# Reading an antibody interface with a DUF35 protein

The target was a DUF35 domain-containing protein from Actinomycetes, possibly a single domain of it: MTQIEDLQGYRDGLARGELCCQLCEACGERQWPPRPACVHCRSFDLRWVVLPDSAALFTWTVVARTRLAGFEEKVPYAVGVLEYPEHELRLVGRLDTDPDRLEVGERFSWTVEPSVDGSPQPVWRPVAAGGAA

The starting binder was an antibody Fv: VH: EVQLVQSGAEVKKPGSSVKVSCKASGYTFTDHFIHWVRQAPGQGLEWIGEIYPYDDEANYNQKFKDRATLTVDKSTSTAYMELSSLRSEDTAVYYCARFWSASPYGGGKVIWGQGTLVTVSS VL: DIQMTQSPSSVSASVGDRVTITCKASQGIGEMLAWYQQKPGKSPKLLIYAGDLLGSGVPSRFSDSGSGTDFTLTISSLQPEDFATYFCQQYKDKPRTFGGGTKVEIK

Numbering runs sequentially along each chain, without an antibody scheme. All structures and binding effects were computed by a model rather than measured.

The site combined strands and loops. Target Leu23, Ala26, Cys27, Cys41 and Val49 offered surfaces for packing, interspersed with acidic Glu25, Glu29, Asp45 and Glu88 and basic Arg30, Arg42 and Arg47. The starting Fv, the first incumbent or running best, met this mixture with aromatic rings and salt bridges.

## Aromatic contacts around target Leu23 and Ala26

The first variant combined heavy-chain Tyr52 to Arg with light-chain Tyr91 to Trp, and it ranked far worse than the start. Tyr52, in CDR-H2, had rested against target Leu23, Arg47 and Val49 and hydrogen-bonded to Arg30. Tyr91, in CDR-L3, had fitted against target Ala26, Cys41 and Ser43. The variant could not be placed reliably, so repulsion from the target's arginines and crowding by the larger ring were only possible explanations.

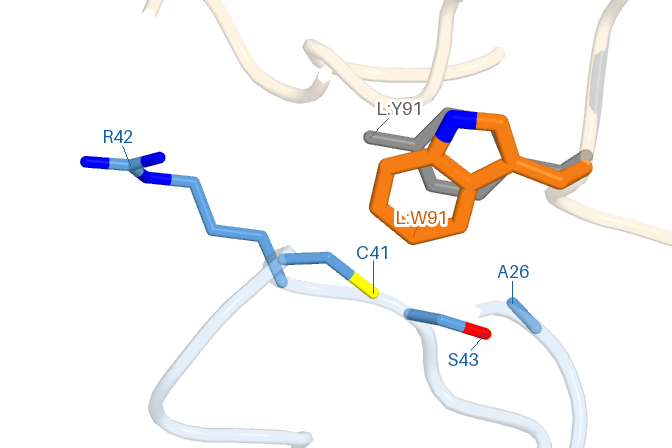
Light-chain Tyr91 to Trp overlaid on the earlier pose, with the old side chain gray, the new one orange, and target Ala26, Cys41, Arg42 and Ser43 blue. In every panel, a dashed line is a polar contact in that particular model; the description keeps to bonds found in a majority of the models.

In CDR-H3, heavy-chain Phe99 to Tyr and Pro104 to Arg were predicted to strengthen binding, and both entered the incumbent. Tyr99 packed against target Ala26 and Cys27, which phenylalanine had only grazed, while light-chain Tyr49 gained contact with target Cys41. Arg104, like the proline, hardly reached target Glu88. The closer packing may have outweighed the loss of heavy-chain Ser103 and Tyr105 contacts, though neither substitution was tested alone.

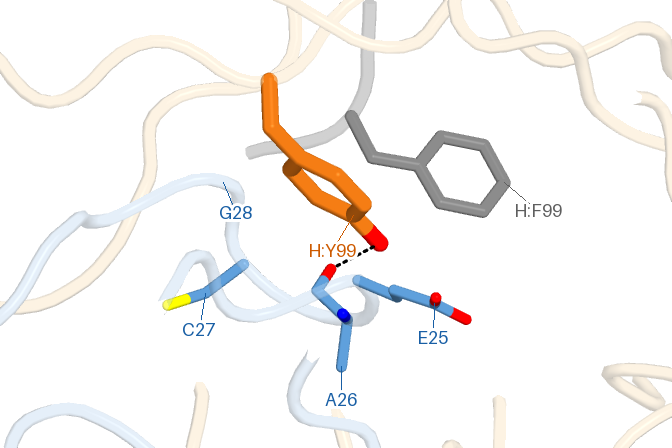
Heavy-chain Phe99 to Tyr beside target Glu25, Ala26, Cys27 and Gly28.

Heavy-chain Tyr52 to Trp with Arg104 to Ile scored below the new incumbent. Tryptophan preserved the packing but lost the hydrogen bond to target Arg30, plausibly because it has no oxygen to accept one. Heavy-chain Asp31 also lost its hydrogen bond to target His87. A new bond from the Ile104 backbone to target Glu88 apparently did not compensate.

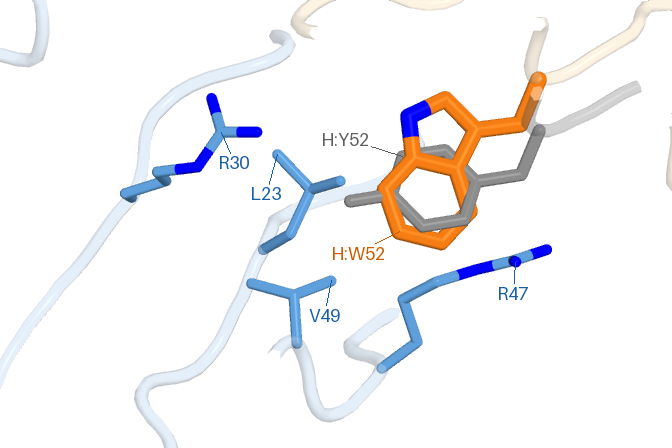
Heavy-chain Tyr52 to Trp among target Leu23, Arg30, Arg47 and Val49.

Heavy-chain Phe33 to Tyr and light-chain Tyr91 to Lys brought a predicted gain and were carried forward. In CDR-H1, Tyr33 stayed against target Leu23 and Glu25, giving up Arg47 but adding a hydrogen bond to Glu25. Lys91 traded the ring's broad contacts for packing and a hydrogen bond at the backbone of target Ala26. Elsewhere, heavy-chain Ser103 recovered its bonds to target Glu29 and Glu88, while light-chain Met32 lost some packing. Together, the changes suggested that the target's Glu25 loop welcomed hydrogen-bond donors.

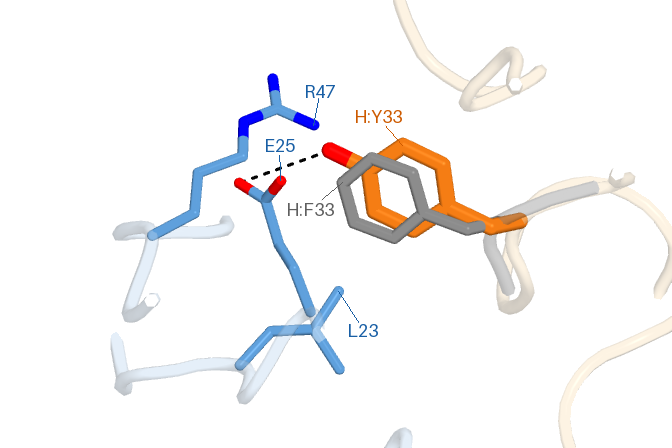
Heavy-chain Phe33 to Tyr with target Leu23, Glu25 and Arg47.

## The heavy-chain loops and target Arg47

A large predicted loss followed heavy-chain Asp55 to Ile and Tyr99 to Thr. Asp55, in CDR-H2, had formed a salt bridge with target Arg47, and the incumbent's Tyr99 lay against target Glu25 and Ala26. No dependable pose emerged, but isoleucine could not supply the charge, and threonine probably lacked the ring's reach.

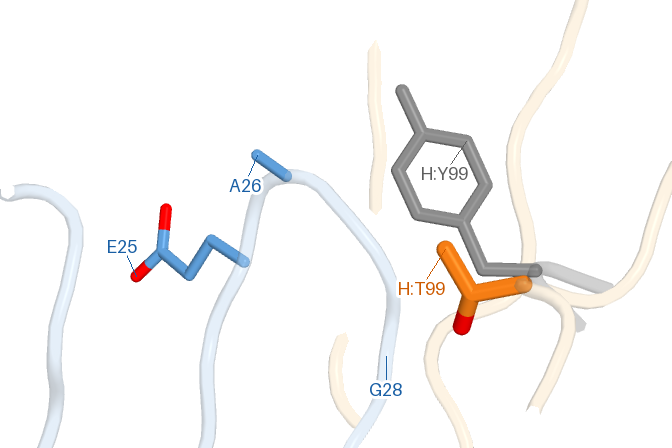
Heavy-chain Tyr99 to Thr near target Glu25, Ala26 and Gly28.

Heavy-chain Tyr33 to Asn with Trp100 to Ile ranked far worse. This removed the ring covering target Leu23 and Glu25 along with the CDR-H3 ring touching target Cys27. Smaller side chains may have left gaps, although the modelled complex was too uncertain to show them.

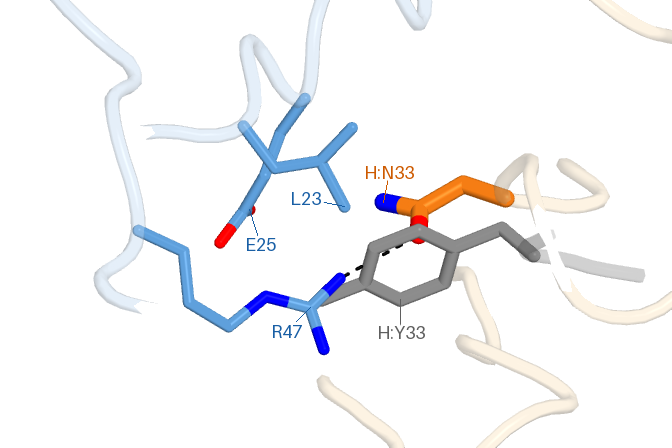
Heavy-chain Tyr33 to Asn facing target Leu23, Glu25 and Arg47.

Changing heavy-chain Tyr99 to Arg and Tyr105 to Ile was predicted to weaken binding sharply. In the incumbent, Tyr105 had returned to target Glu88, so both rings had been making contact. Arginine might have seemed a natural partner for target Glu25, but the variant gave no trustworthy structure to support that pairing.

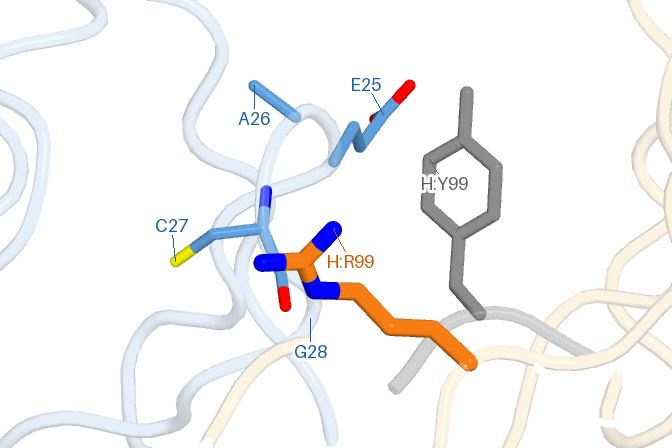
Heavy-chain Tyr99 to Arg overlaid on the earlier pose, with target Glu25 through Gly28.

The variant with heavy-chain Asp55 to Leu and Arg104 to Pro scored far below the incumbent. Leucine removed the charge that paired with target Arg47. Arg104 had by now acquired a backbone hydrogen bond to target Glu88, which proline, lacking an amide hydrogen, could have disrupted. With the binding geometry unresolved, either change could have been responsible.

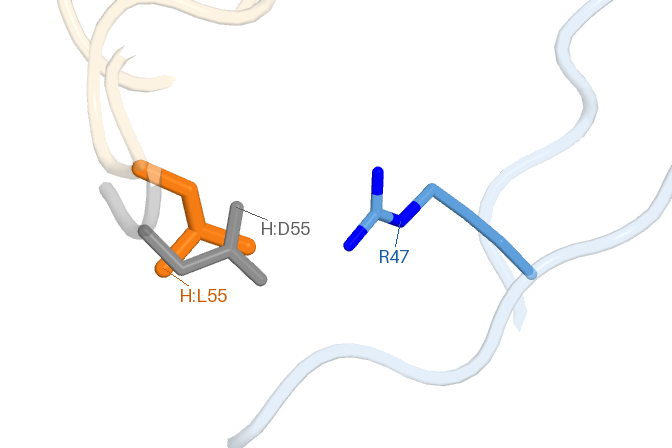
Heavy-chain Asp55 to Leu opposite target Arg47.

## Around target Glu25 and Asp45

Heavy-chain Glu57 to Asp with light-chain Arg96 to Phe produced a large predicted loss. The shorter CDR-H2 acid kept its packing and salt bridge with target Arg47. In CDR-L3, however, phenylalanine forfeited a salt bridge to target Asp45 and a hydrogen bond to the Glu25 backbone. That made it the likelier cause, though heavy-chain Ser103 and Tyr105 also lost contact with target Glu88.

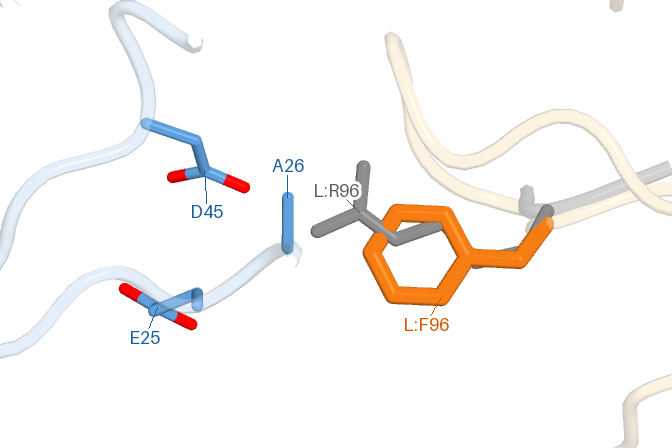
Light-chain Arg96 to Phe with target Glu25, Ala26 and Asp45.

Reverting heavy-chain Tyr33 to Phe and Arg104 to Pro ranked far worse. Phe33 still packed against target Leu23 and Glu25 and regained Arg47, but could not hydrogen-bond to Glu25. Pro104 lost the backbone bond to target Glu88. The missing polar contacts, or proline's constraint on the loop, may have accounted for the drop.

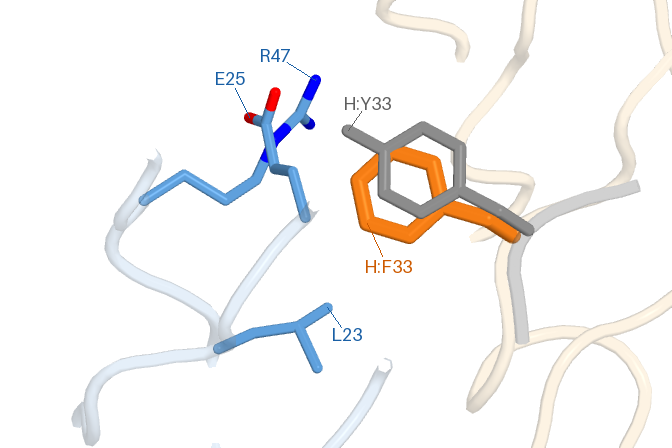
Heavy-chain Tyr33 to Phe beside target Leu23, Glu25 and Arg47.

When heavy-chain Tyr33 to Phe came with Tyr99 to Trp, the ranking was essentially unchanged, and the incumbent stayed. Phe33 again lacked the hydrogen bond, and Trp99 only brushed target Cys27 and Gly28. Heavy-chain Trp100 gained packing against target Gly28 and Glu29 and a hydrogen bond to the latter, perhaps offsetting losses that included the light-chain Glu31 salt bridge to target Arg42. The hydroxyl at position 33 thus appeared dispensable in this setting.

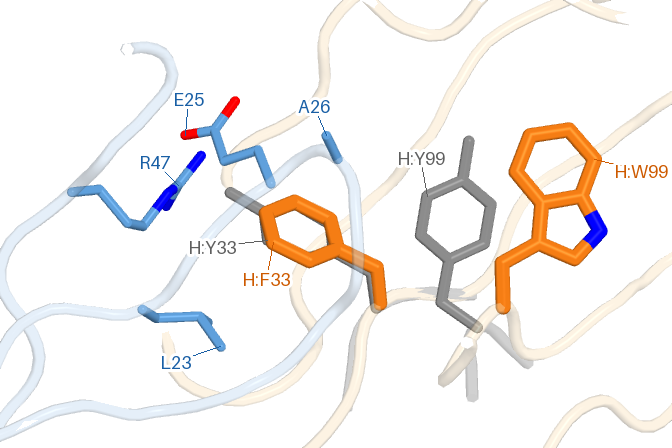
Heavy-chain Tyr33 to Phe and Tyr99 to Trp with target Leu23, Glu25, Ala26 and Arg47.

## The target strands and the His87 loop

Heavy-chain Tyr54 to Arg and Ser101 to Arg were predicted to weaken binding greatly. Tyr54, in CDR-H2, had covered target Val50, while Ser101, in CDR-H3, sat just within reach of target Cys27 and Glu29. Long charged side chains may have suited neither the nonpolar contact nor the serine's space, but no reliable arrangement was available to check.

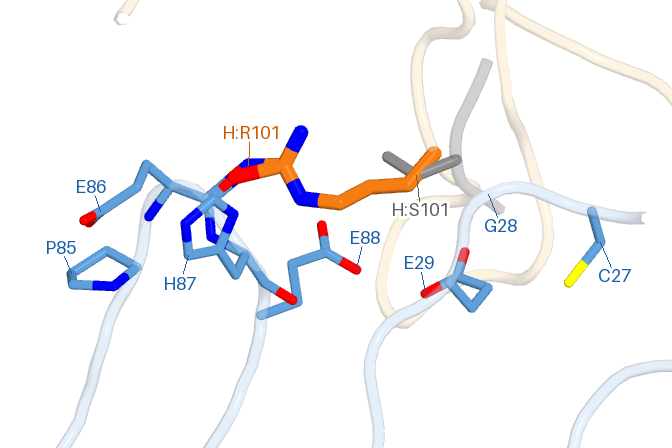
Heavy-chain Ser101 to Arg near target Cys27 through Glu29 and Pro85 through Glu88.

Heavy-chain Asp31 to Phe with Tyr52 to Val scored far below the incumbent. Asp31, in CDR-H1, had hydrogen-bonded to target His87 and, through its backbone, to Arg30. The new contacts were uncertain, but phenylalanine had no polar side-chain group, and valine lacked both the hydroxyl and the broad face that Tyr52 had presented to the strands.

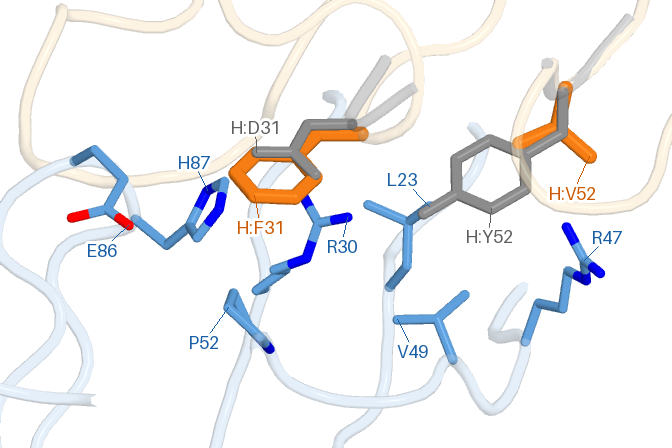
Heavy-chain Asp31 to Phe and Tyr52 to Val overlaid on the earlier pose, with target Leu23, Arg30, Val49 and His87.

For heavy-chain Tyr33 to Pro and Trp100 to Asp, the predicted loss was large. The rings contacting target Leu23, Glu25 and Cys27 were again removed together, and again the model found no convincing placement. Proline may also have distorted CDR-H1, and aspartate may have been repelled by target Glu29.

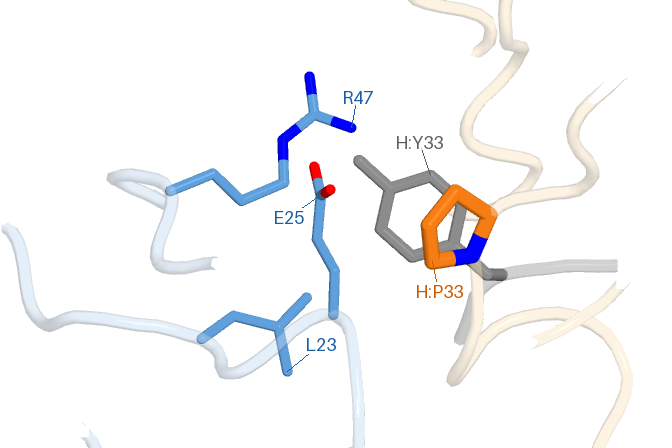
Heavy-chain Tyr33 to Pro near target Leu23, Glu25 and Arg47.

Heavy-chain Asp31 to Glu and Glu57 to Asp ranked better, and this variant became the incumbent. The longer Glu31 kept the bonds to target Arg30 and His87 and reached Pro52, while Asp57 held the salt bridge to target Arg47. The added packing may have helped, but the contacts did not fully explain the gain: the two acids approached like charges at target Glu86 and Glu25, respectively, and heavy-chain Tyr52 and Tyr105 lost some packing.

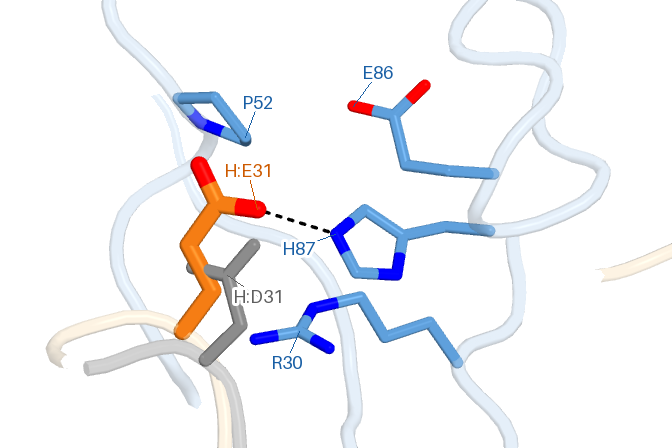
Heavy-chain Asp31 to Glu with target Arg30, Pro52, Glu86 and His87.

## The whole interface

That last variant was the best design overall: VH: EVQLVQSGAEVKKPGSSVKVSCKASGYTFTEHYIHWVRQAPGQGLEWIGEIYPYDDDANYNQKFKDRATLTVDKSTSTAYMELSSLRSEDTAVYYCARYWSASRYGGGKVIWGQGTLVTVSS VL: DIQMTQSPSSVSASVGDRVTITCKASQGIGEMLAWYQQKPGKSPKLLIYAGDLLGSGVPSRFSDSGSGTDFTLTISSLQPEDFATYFCQQKKDKPRTFGGGTKVEIK

It carried heavy-chain Glu31, Tyr33, Asp57, Tyr99 and Arg104, plus light-chain Lys91. It ranked far better than the start, with moderate confidence in its predicted interface.

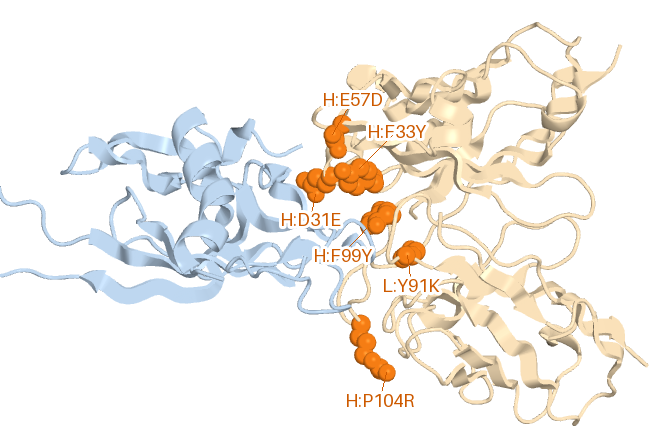
The final complex, with the target pale blue, the binder pale orange and side chains that differ from the start as orange spheres.

The predictions favored aromatic rings over the target's nonpolar patches: heavy-chain Tyr33 and Tyr52 around Leu23, Tyr54 on Val50, and Tyr99 on Ala26. Tyrosine seemed especially suited to position 52, where it also bonded to target Arg30, whereas Phe33 and Trp99 were tolerated together.

Around those rings, they favored complementary polar groups. Heavy-chain acids at 55 and 57 met target Arg47, and one at 31 met target His87. Light-chain Glu31, Lys94 and Arg96 paired with target Arg42, Glu25 and Asp45, respectively, while light-chain Lys91 bonded to the target backbone.

Because substitutions came in pairs, individual preferences remained inferences. Still, the predictions argued against replacing salt-bridging residues with hydrophobic ones, exchanging heavy-chain rings for small or charged side chains, or returning proline to heavy-chain position 104.